# Side-chain replacements in a minibinder against a YdhG-like protein

The surface covered by the binder lay across several strands and adjoining loops of a YdhG-like domain-containing protein from Micrococcales, and mixed aromatic side chains with charged ones.

Target sequence: MAPRFASVDDYIASYPEETRTQLAGVRRAIREAAPHAAEKISYGMATFTVDGKPLIYYAGWKNHVGLYPVPTGDRTFERAIAPYRRAKDTVRFPISRPVPLELIGQITELCLQRRAAAADQSE

Starting minibinder, 64 residues: GKELSEEELMEAFLEKFFKKHGVDVEKLFIPDASDEDVEFVEEALKTYFSLKENKDNLLDYINQ

Predicted structure:
């Protein structure tokens, strides 16, 4: 099924300036933490992939940027993420404030660690 | 082939989920989506990630 947007650049550009700024922040933080990940649009969402498999999806909404999935981390991580967690795998960042770049990097590192742990168990 | 990639499985799940709930897929992933539509998309994603933990459960859902 063809995506609505040809690229993540086009996807982000379709948003109003305030949302566009926060989407760009999310994108930058993930890219910095996963510098070898590729980017694409998957089912209407911006997506980072590693080894051809989705690592993180993110989407702009009216009042927030959503990030999916966000695995459960240790106590320190969960304390930091608690203000943004809306469900087991769902995190929302309000667009009215700068997205927390360092925390988004930590989320990305956790996703990479979980990907690596799952691969080891499948061997 | 007959095996679906992870991306194809997600697409199959979302198509089934949205059809079951009578939701217009083409209007969900847009900048001006309503709060109700956002909650619905995030519920679909929550369900997907939960089922994905056991691929047989995901395939069972898709094949209903």
């Amino acid at each position: 099924m063809a995506p609505r947007f040809a690229s993540v650049d086009d996807y982000i550009a379709s948003y109003p300036e305030e949302t566009r700024t926060q989407l760009a922040g999310v994108r930058r933080a993930i890219r910095e933490a996963a510098p070898h990940a590729a980017e694409k649009i998957s089912y209407g969402m911006a997506t980072f992939t590693v080894d051809g498999k989705p690592l993180i999806y993110y989407a702009g909404w009216k009042n927030h940027v959503g990030l999916y999935p966000v695995p459960t981390g240790d106590r320190t991580f969960e304390r930091a993420i608690a203000p943004y967690r809306r469900a087991k795998d769902t995190v929302r960042f309000p667009i009215s404030r700068p997205v927390p770049l360092e925390l988004i990097g930590q989320i990305t590192e956790l996703c990479l660690q979980r990907r690596a742990a799952a691969a080891d168990q499948s061997e | 082939g007959k095996e679906l990639s992870e991306e194809e499985l997600m697409e199959a799940f979302l198509e089934k989920f949205f059809k079951k709930h009578g939701v217009d897929v083409e209007k969900l992933f847009i900048p001006d989506a309503s709060d109700e539509d956002v909650e619905f998309v995030e519920e679909a994603l929550k369900t997907y990630f939960s089922l994905k933990e056991n691929k047989d459960n995901l395939l069972d859902y898709i094949n209903q």

The binder's first helix met target K40, S42, Y43, P54 and Y57. Its connecting loop reached target Y15, Y43 to M45 and W61, and its second helix extended from target W61 past Y68 to K88. All structures and binding effects were computed with a model rather than measured. Each variant was compared with the working design, the best one up to that point.

## 1. M10F and F18L

Consider M10F with F18L, both in the first helix: predicted affinity fell below that of the starting design. Binder F10 kept the methionine's contact with target Y57 and added M45, but L18 lost the phenylalanine's contact with target Y43. Binder E7 also lost its hydrogen bond to target S42. The decline could not be assigned to either replacement alone.

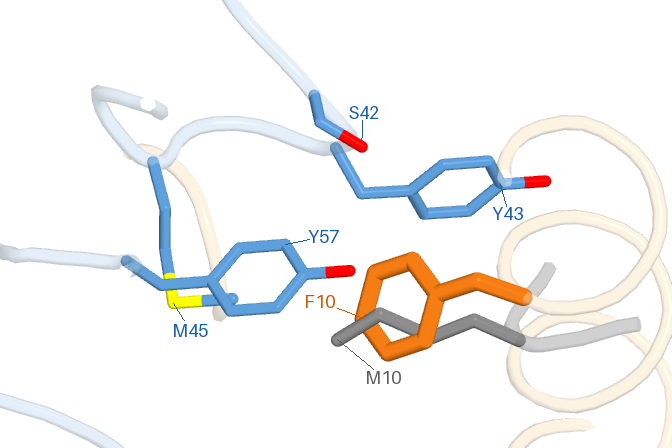
M10F near target S42, Y43, M45 and Y57, with the old side chain gray, the new one orange and target residues blue. In every panel, a dashed line is a polar contact in that particular model; the text follows the consensus of the predictions, so the two can differ.

## 2. F29I

With F29I in the binder's loop, the modelled interaction was undermined. Phenylalanine had rested against target Y43, G44 and M45, whereas isoleucine touched G44, M45 and W61. The smaller, branched side chain apparently could not substitute for a ring that reached Y43.

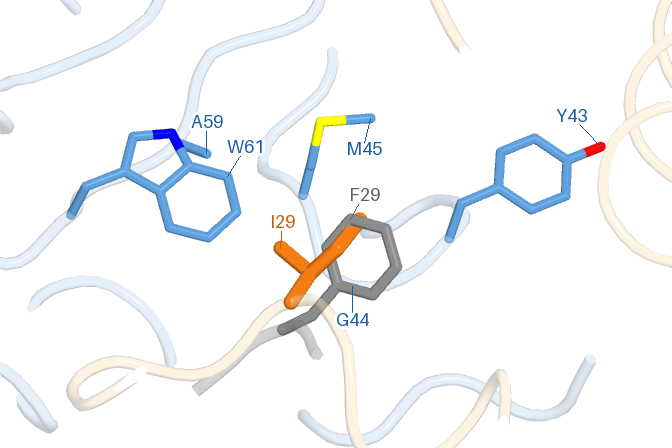
F29I beside target Y43, G44, M45 and W61.

## 3. L14N

L14N, in the first helix, was predicted to be unfavorable for binding. Asparagine lay against target Y43, as leucine had, and added a hydrogen bond to it, while the bond from binder E7 to target S42 disappeared. The new polar contact probably did not repay the loss of leucine's nonpolar surface.

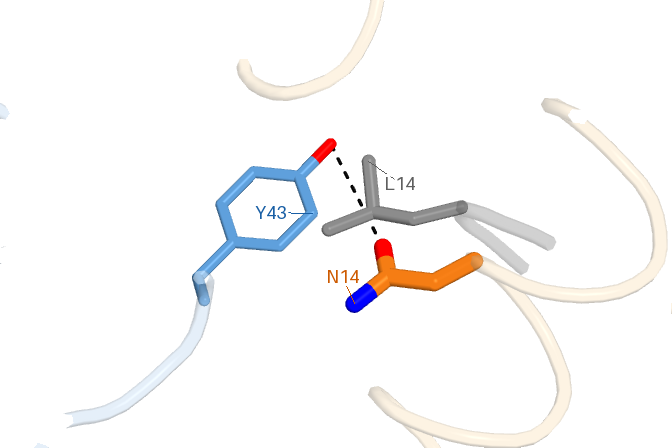
L14N next to target Y43.

## 4. E6K and F18L

Consider next E6K with F18L: expected affinity dropped sharply. In the working design, these first-helix residues touched target P54 and Y43, respectively. The variant could not be placed reliably on the target, so its contacts offered no explanation, and neither replacement could be singled out.

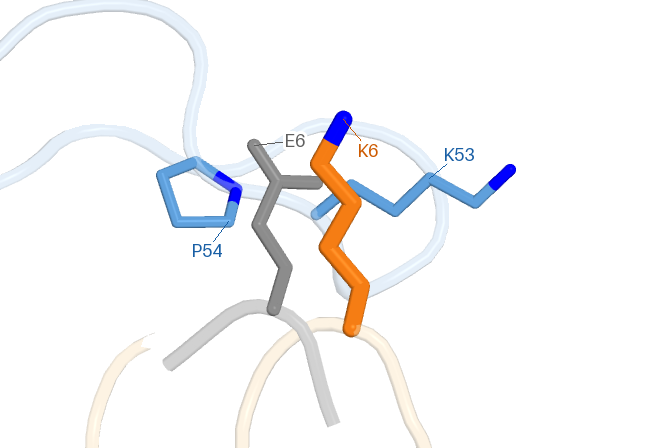
E6K with target K53 and P54.

## 5. E7K

Owing to E7K in the first helix, the computed interaction was severely weakened. Glutamate had formed a salt bridge with target K40 and a hydrogen bond with S42. Lysine lost both and brought a positive charge close to K40, suggesting that attraction had become repulsion.

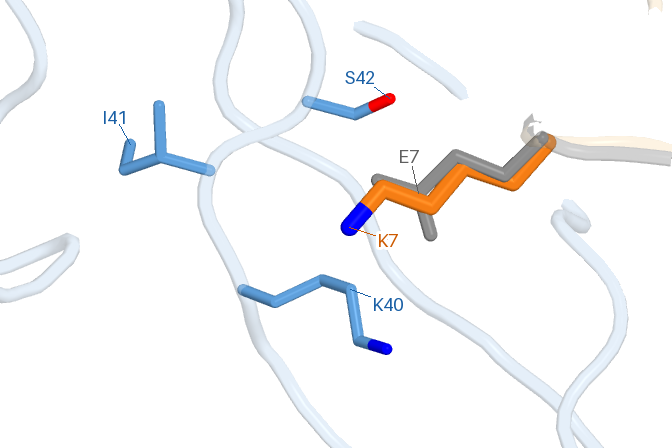
E7K facing target K40, I41 and S42.

## 6. E7K and F49G

E7K combined with F49G was strongly unfavorable for predicted binding, and no trustworthy bound arrangement emerged. Besides reversing the charge facing target K40, the variant removed a second-helix ring that had contacted target Y57, Y68, P69 and D89. Since E7K was already very damaging alone, the cost of glycine remained unknown.

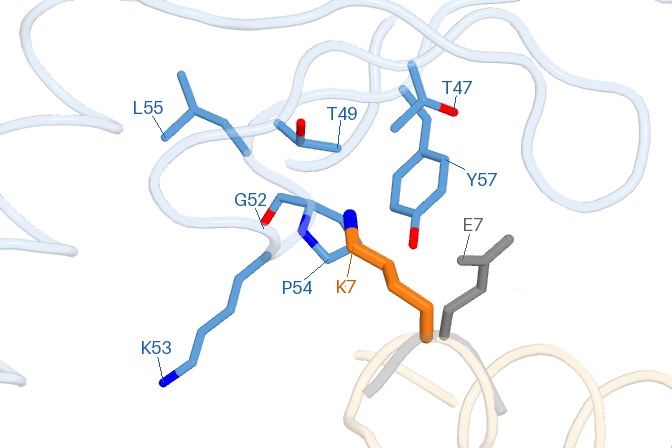
E7K, with the variant overlaid on the earlier design's pose, near target T47, K53, P54 and Y57.

## 7. F18K

Consider F18K in the first helix: predicted affinity was essentially unchanged. Phenylalanine's contact with target Y43 disappeared, and lysine found no lasting partner. The bond from binder E7 to target S42 was also lost, so neither contact seemed indispensable here. The replacement was not retained.

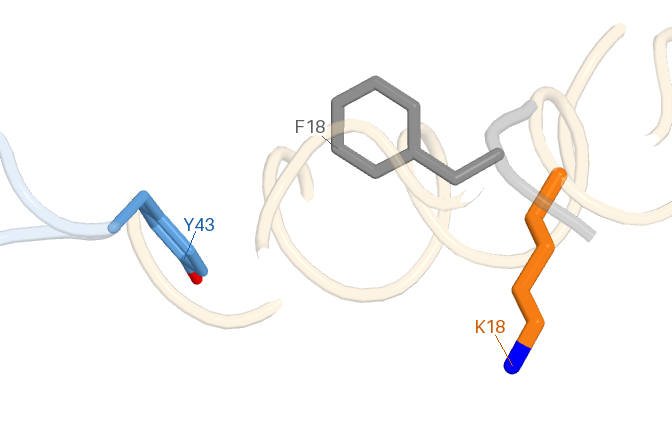
F18K with target Y43.

## 8. P31I

As a result of P31I in the loop, the modelled interaction was weakened. Isoleucine preserved proline's contact with target Y15 and added P16, so the contacts did not account for the decline. Proline's restricted backbone may have helped to shape the binder's loop.

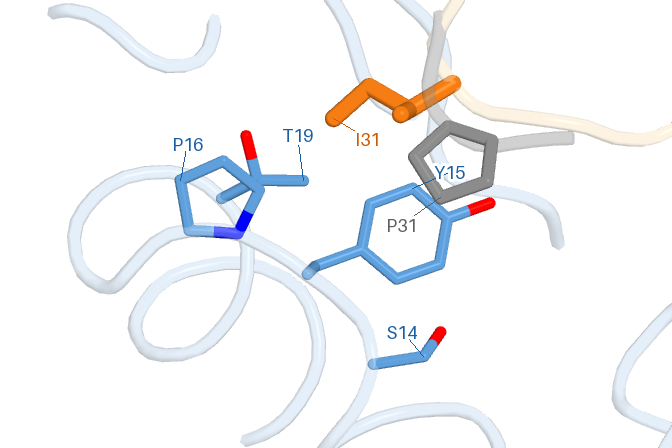
P31I near target S14, Y15, P16 and T19.

## 9. K46E

K46E, in the second helix, was predicted to favor binding. Lysine had only grazed target A87. Glutamate settled against A87, K88 and D89, hydrogen bonding to the backbone of D89 and T90 and to the T90 side chain. A carboxylate can accept hydrogen bonds from backbone amides and hydroxyls, which probably outweighed its proximity to the negative D89. This variant became the working design.

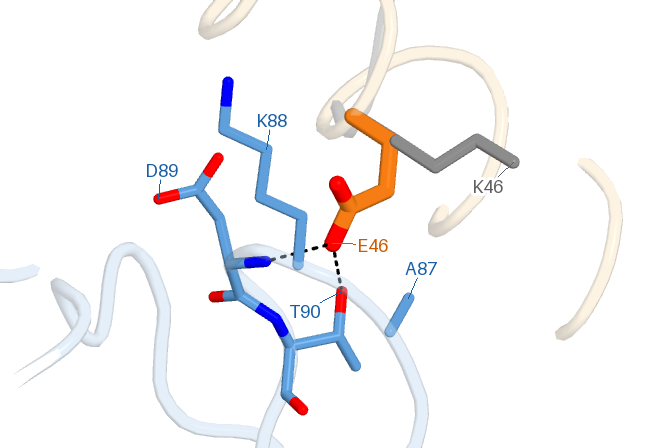
K46E beside target A87, K88, D89 and T90.

## 10. F29H

Consider F29H in the loop: relative to the new working design, computed affinity was lowered. Phenylalanine now lay against target Y43, G44, M45 and W61. Histidine exchanged that packing for a hydrogen bond to the G44 backbone, and binder F18 parted from target Y43. A smaller, more polar ring seemed a poor match for this largely nonpolar patch.

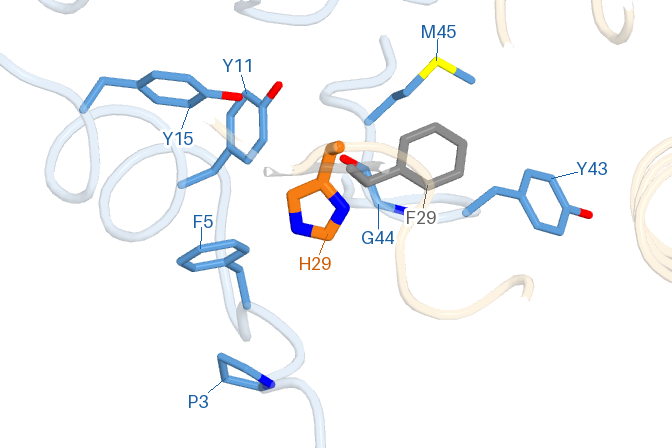
F29H among target Y15, Y43, G44 and M45.

## 11. I30M

After I30M, also in the loop, the predicted interaction was largely undisturbed. Isoleucine had made only glancing contact with target W61, while methionine rested against target R4. The new contact brought no evident benefit, and the working design kept isoleucine.

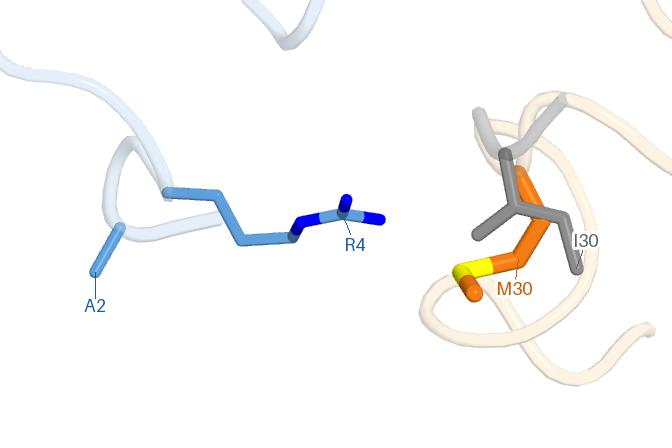
I30M near target A2 and R4.

## 12. E15D

E15D, in the first helix, was favorable for modelled binding. Glutamate had scarcely met target Y43, but aspartate packed against it and hydrogen bonded to it through both side chain and backbone. With the charge unchanged, the gain plausibly came from the fit of a shorter side chain. E15D joined K46E in the working design.

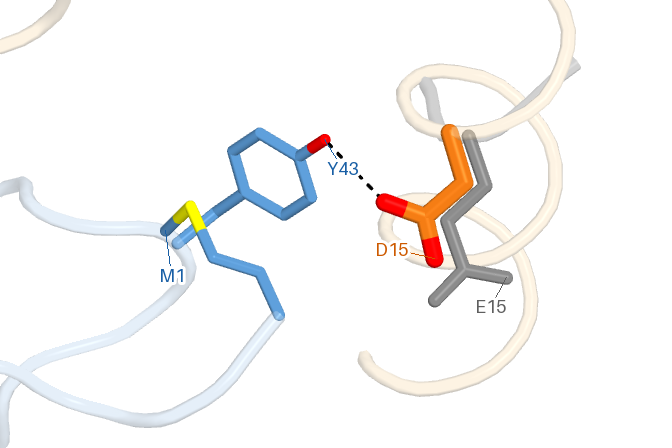
E15D with target M1 and Y43.

## 13. E53R

Consider E53R in the second helix: expected affinity was neither clearly raised nor lowered. Glutamate had formed a salt bridge with target K88. Arginine paired with the neighboring D89 instead, while lying against the like-charged K88. These effects may have roughly cancelled, and glutamate was kept.

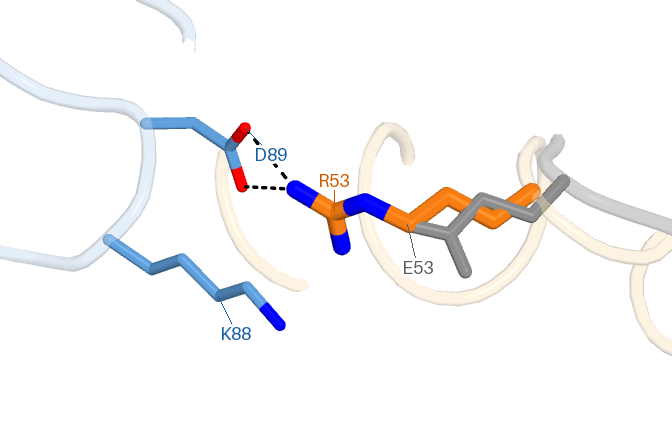
E53R facing target K88 and D89.

## 14. E42T and L45V

Due to E42T and L45V in the second helix, the predicted interaction was greatly undermined. Binder E42 had hydrogen bonded to target H64 and Y68, packed against Y68 and T90, and formed a salt bridge with R92. Threonine offered only a hydrogen bond to R92. Valine retained leucine's contacts with target M45 and Y68. Loss of the polar network was a plausible cause, although neither replacement was tested alone.

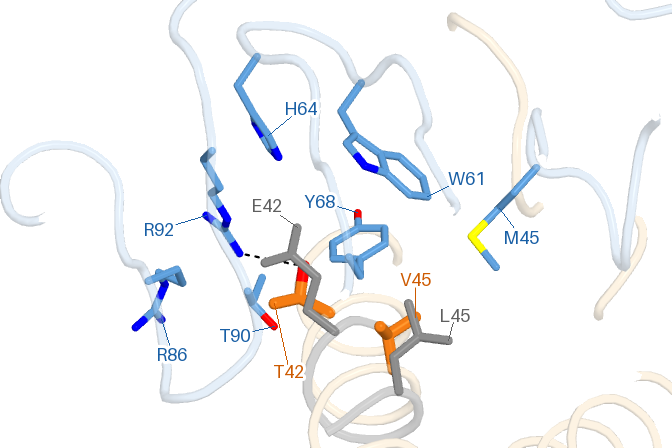
E42T and L45V among target M45, H64, Y68, T90 and R92.

## 15. F29I

F29I, now made alongside the retained K46E and E15D, was again unfavorable for computed binding. Isoleucine maintained the loop's contacts with target G44, M45 and W61 but missed Y43. The same loss in a different background strengthened the inference that phenylalanine's reach mattered.

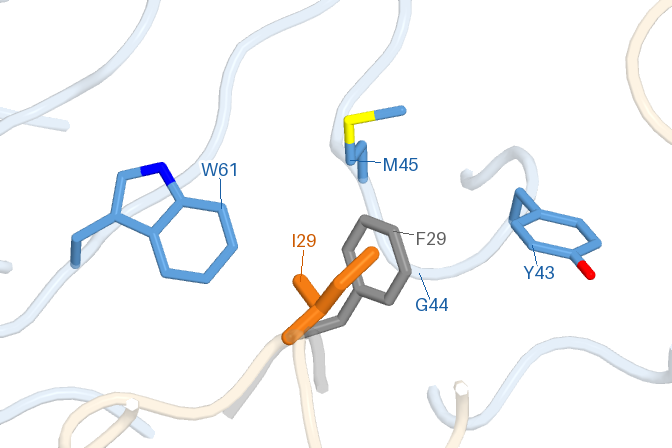
F29I with target Y43, G44, M45 and W61.

## 16. L28D

Consider L28D in the loop: predicted affinity fell steeply. Neither leucine nor aspartate made persistent contact with the target, yet binder D15 and F18 stopped packing against target Y43, and the D15 backbone lost its hydrogen bond to it. The effect appeared indirect. Leucine may have supported the binder's own fold in a way that a charged residue could not.

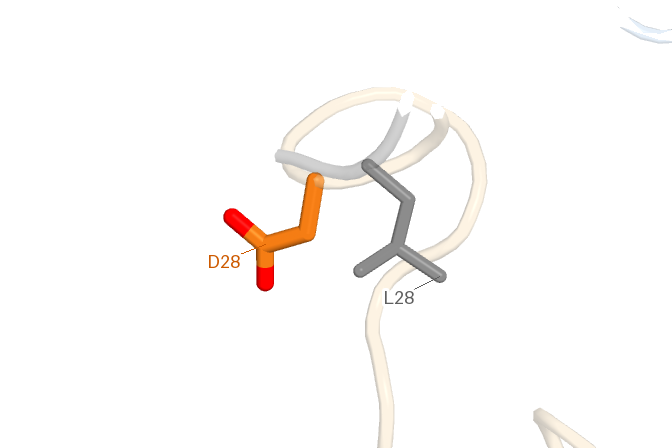
L28D, with the old binder overlaid on the new pose and no target residue near enough to draw.

## 17. E7D and M10F

With E7D and M10F in the first helix, the modelled interaction was reinforced. Aspartate preserved the salt bridge to target K40 and the hydrogen bond to S42. Where methionine had touched only target Y57, phenylalanine also reached S42, Y43 and M45, although binder D15 lost its backbone hydrogen bond to target Y43. Both replacements were carried forward. M10F had fared worse when paired with F18L in the starting design, so its value may depend on its surroundings, and neither replacement earned the credit alone.

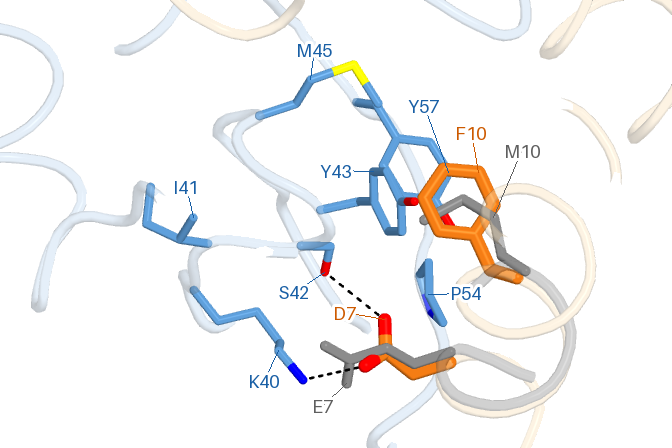
E7D and M10F near target K40, S42, Y43, M45 and Y57.

## The final design and the target's preferences

The best design carried E7D, M10F, E15D and K46E. Its interface was modelled with confidence, and its predicted binding was far better than that of the starting design.

Final sequence: GKELSEDELFEAFLDKFFKKHGVDVEKLFIPDASDEDVEFVEEALETYFSLKENKDNLLDYINQ

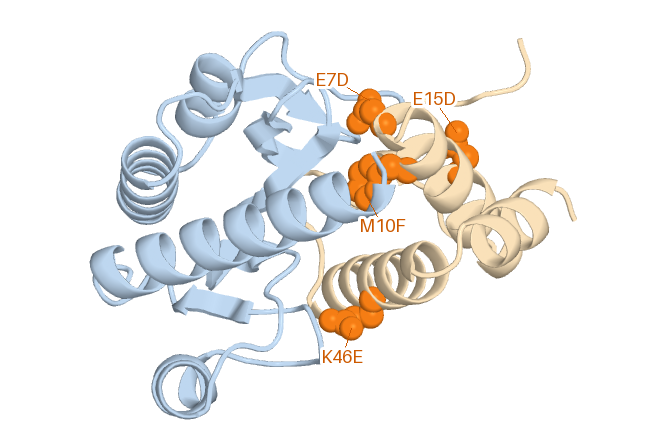
The final complex, with the target pale blue, the binder pale orange and side chains differing from the start as orange spheres.

Along the binder's first helix, the predictions favored an acidic residue at position 7, facing target K40, with aspartate there and phenylalanine at 10 as the best pair tried. Target Y43 was best served by binder L14, the short acid D15 and the loop's aromatic F29. On the second helix, the predictions favored glutamate at 46 for the target loop around T90. They also supported keeping binder E42, amid target H64, Y68 and R92, together with the nonpolar L45. Binder F49 covered target Y57 and Y68, though its contribution was never isolated.

Binder positions 18, 30 and 53 tolerated the single replacements tried. The predictions argued against lysine at 7, asparagine at 14, smaller side chains at 29, shortening 42 and 45 together, and either pairing that included F18L. They also favored preserving the loop's L28 and P31, whose value may have lain in holding the binder in shape.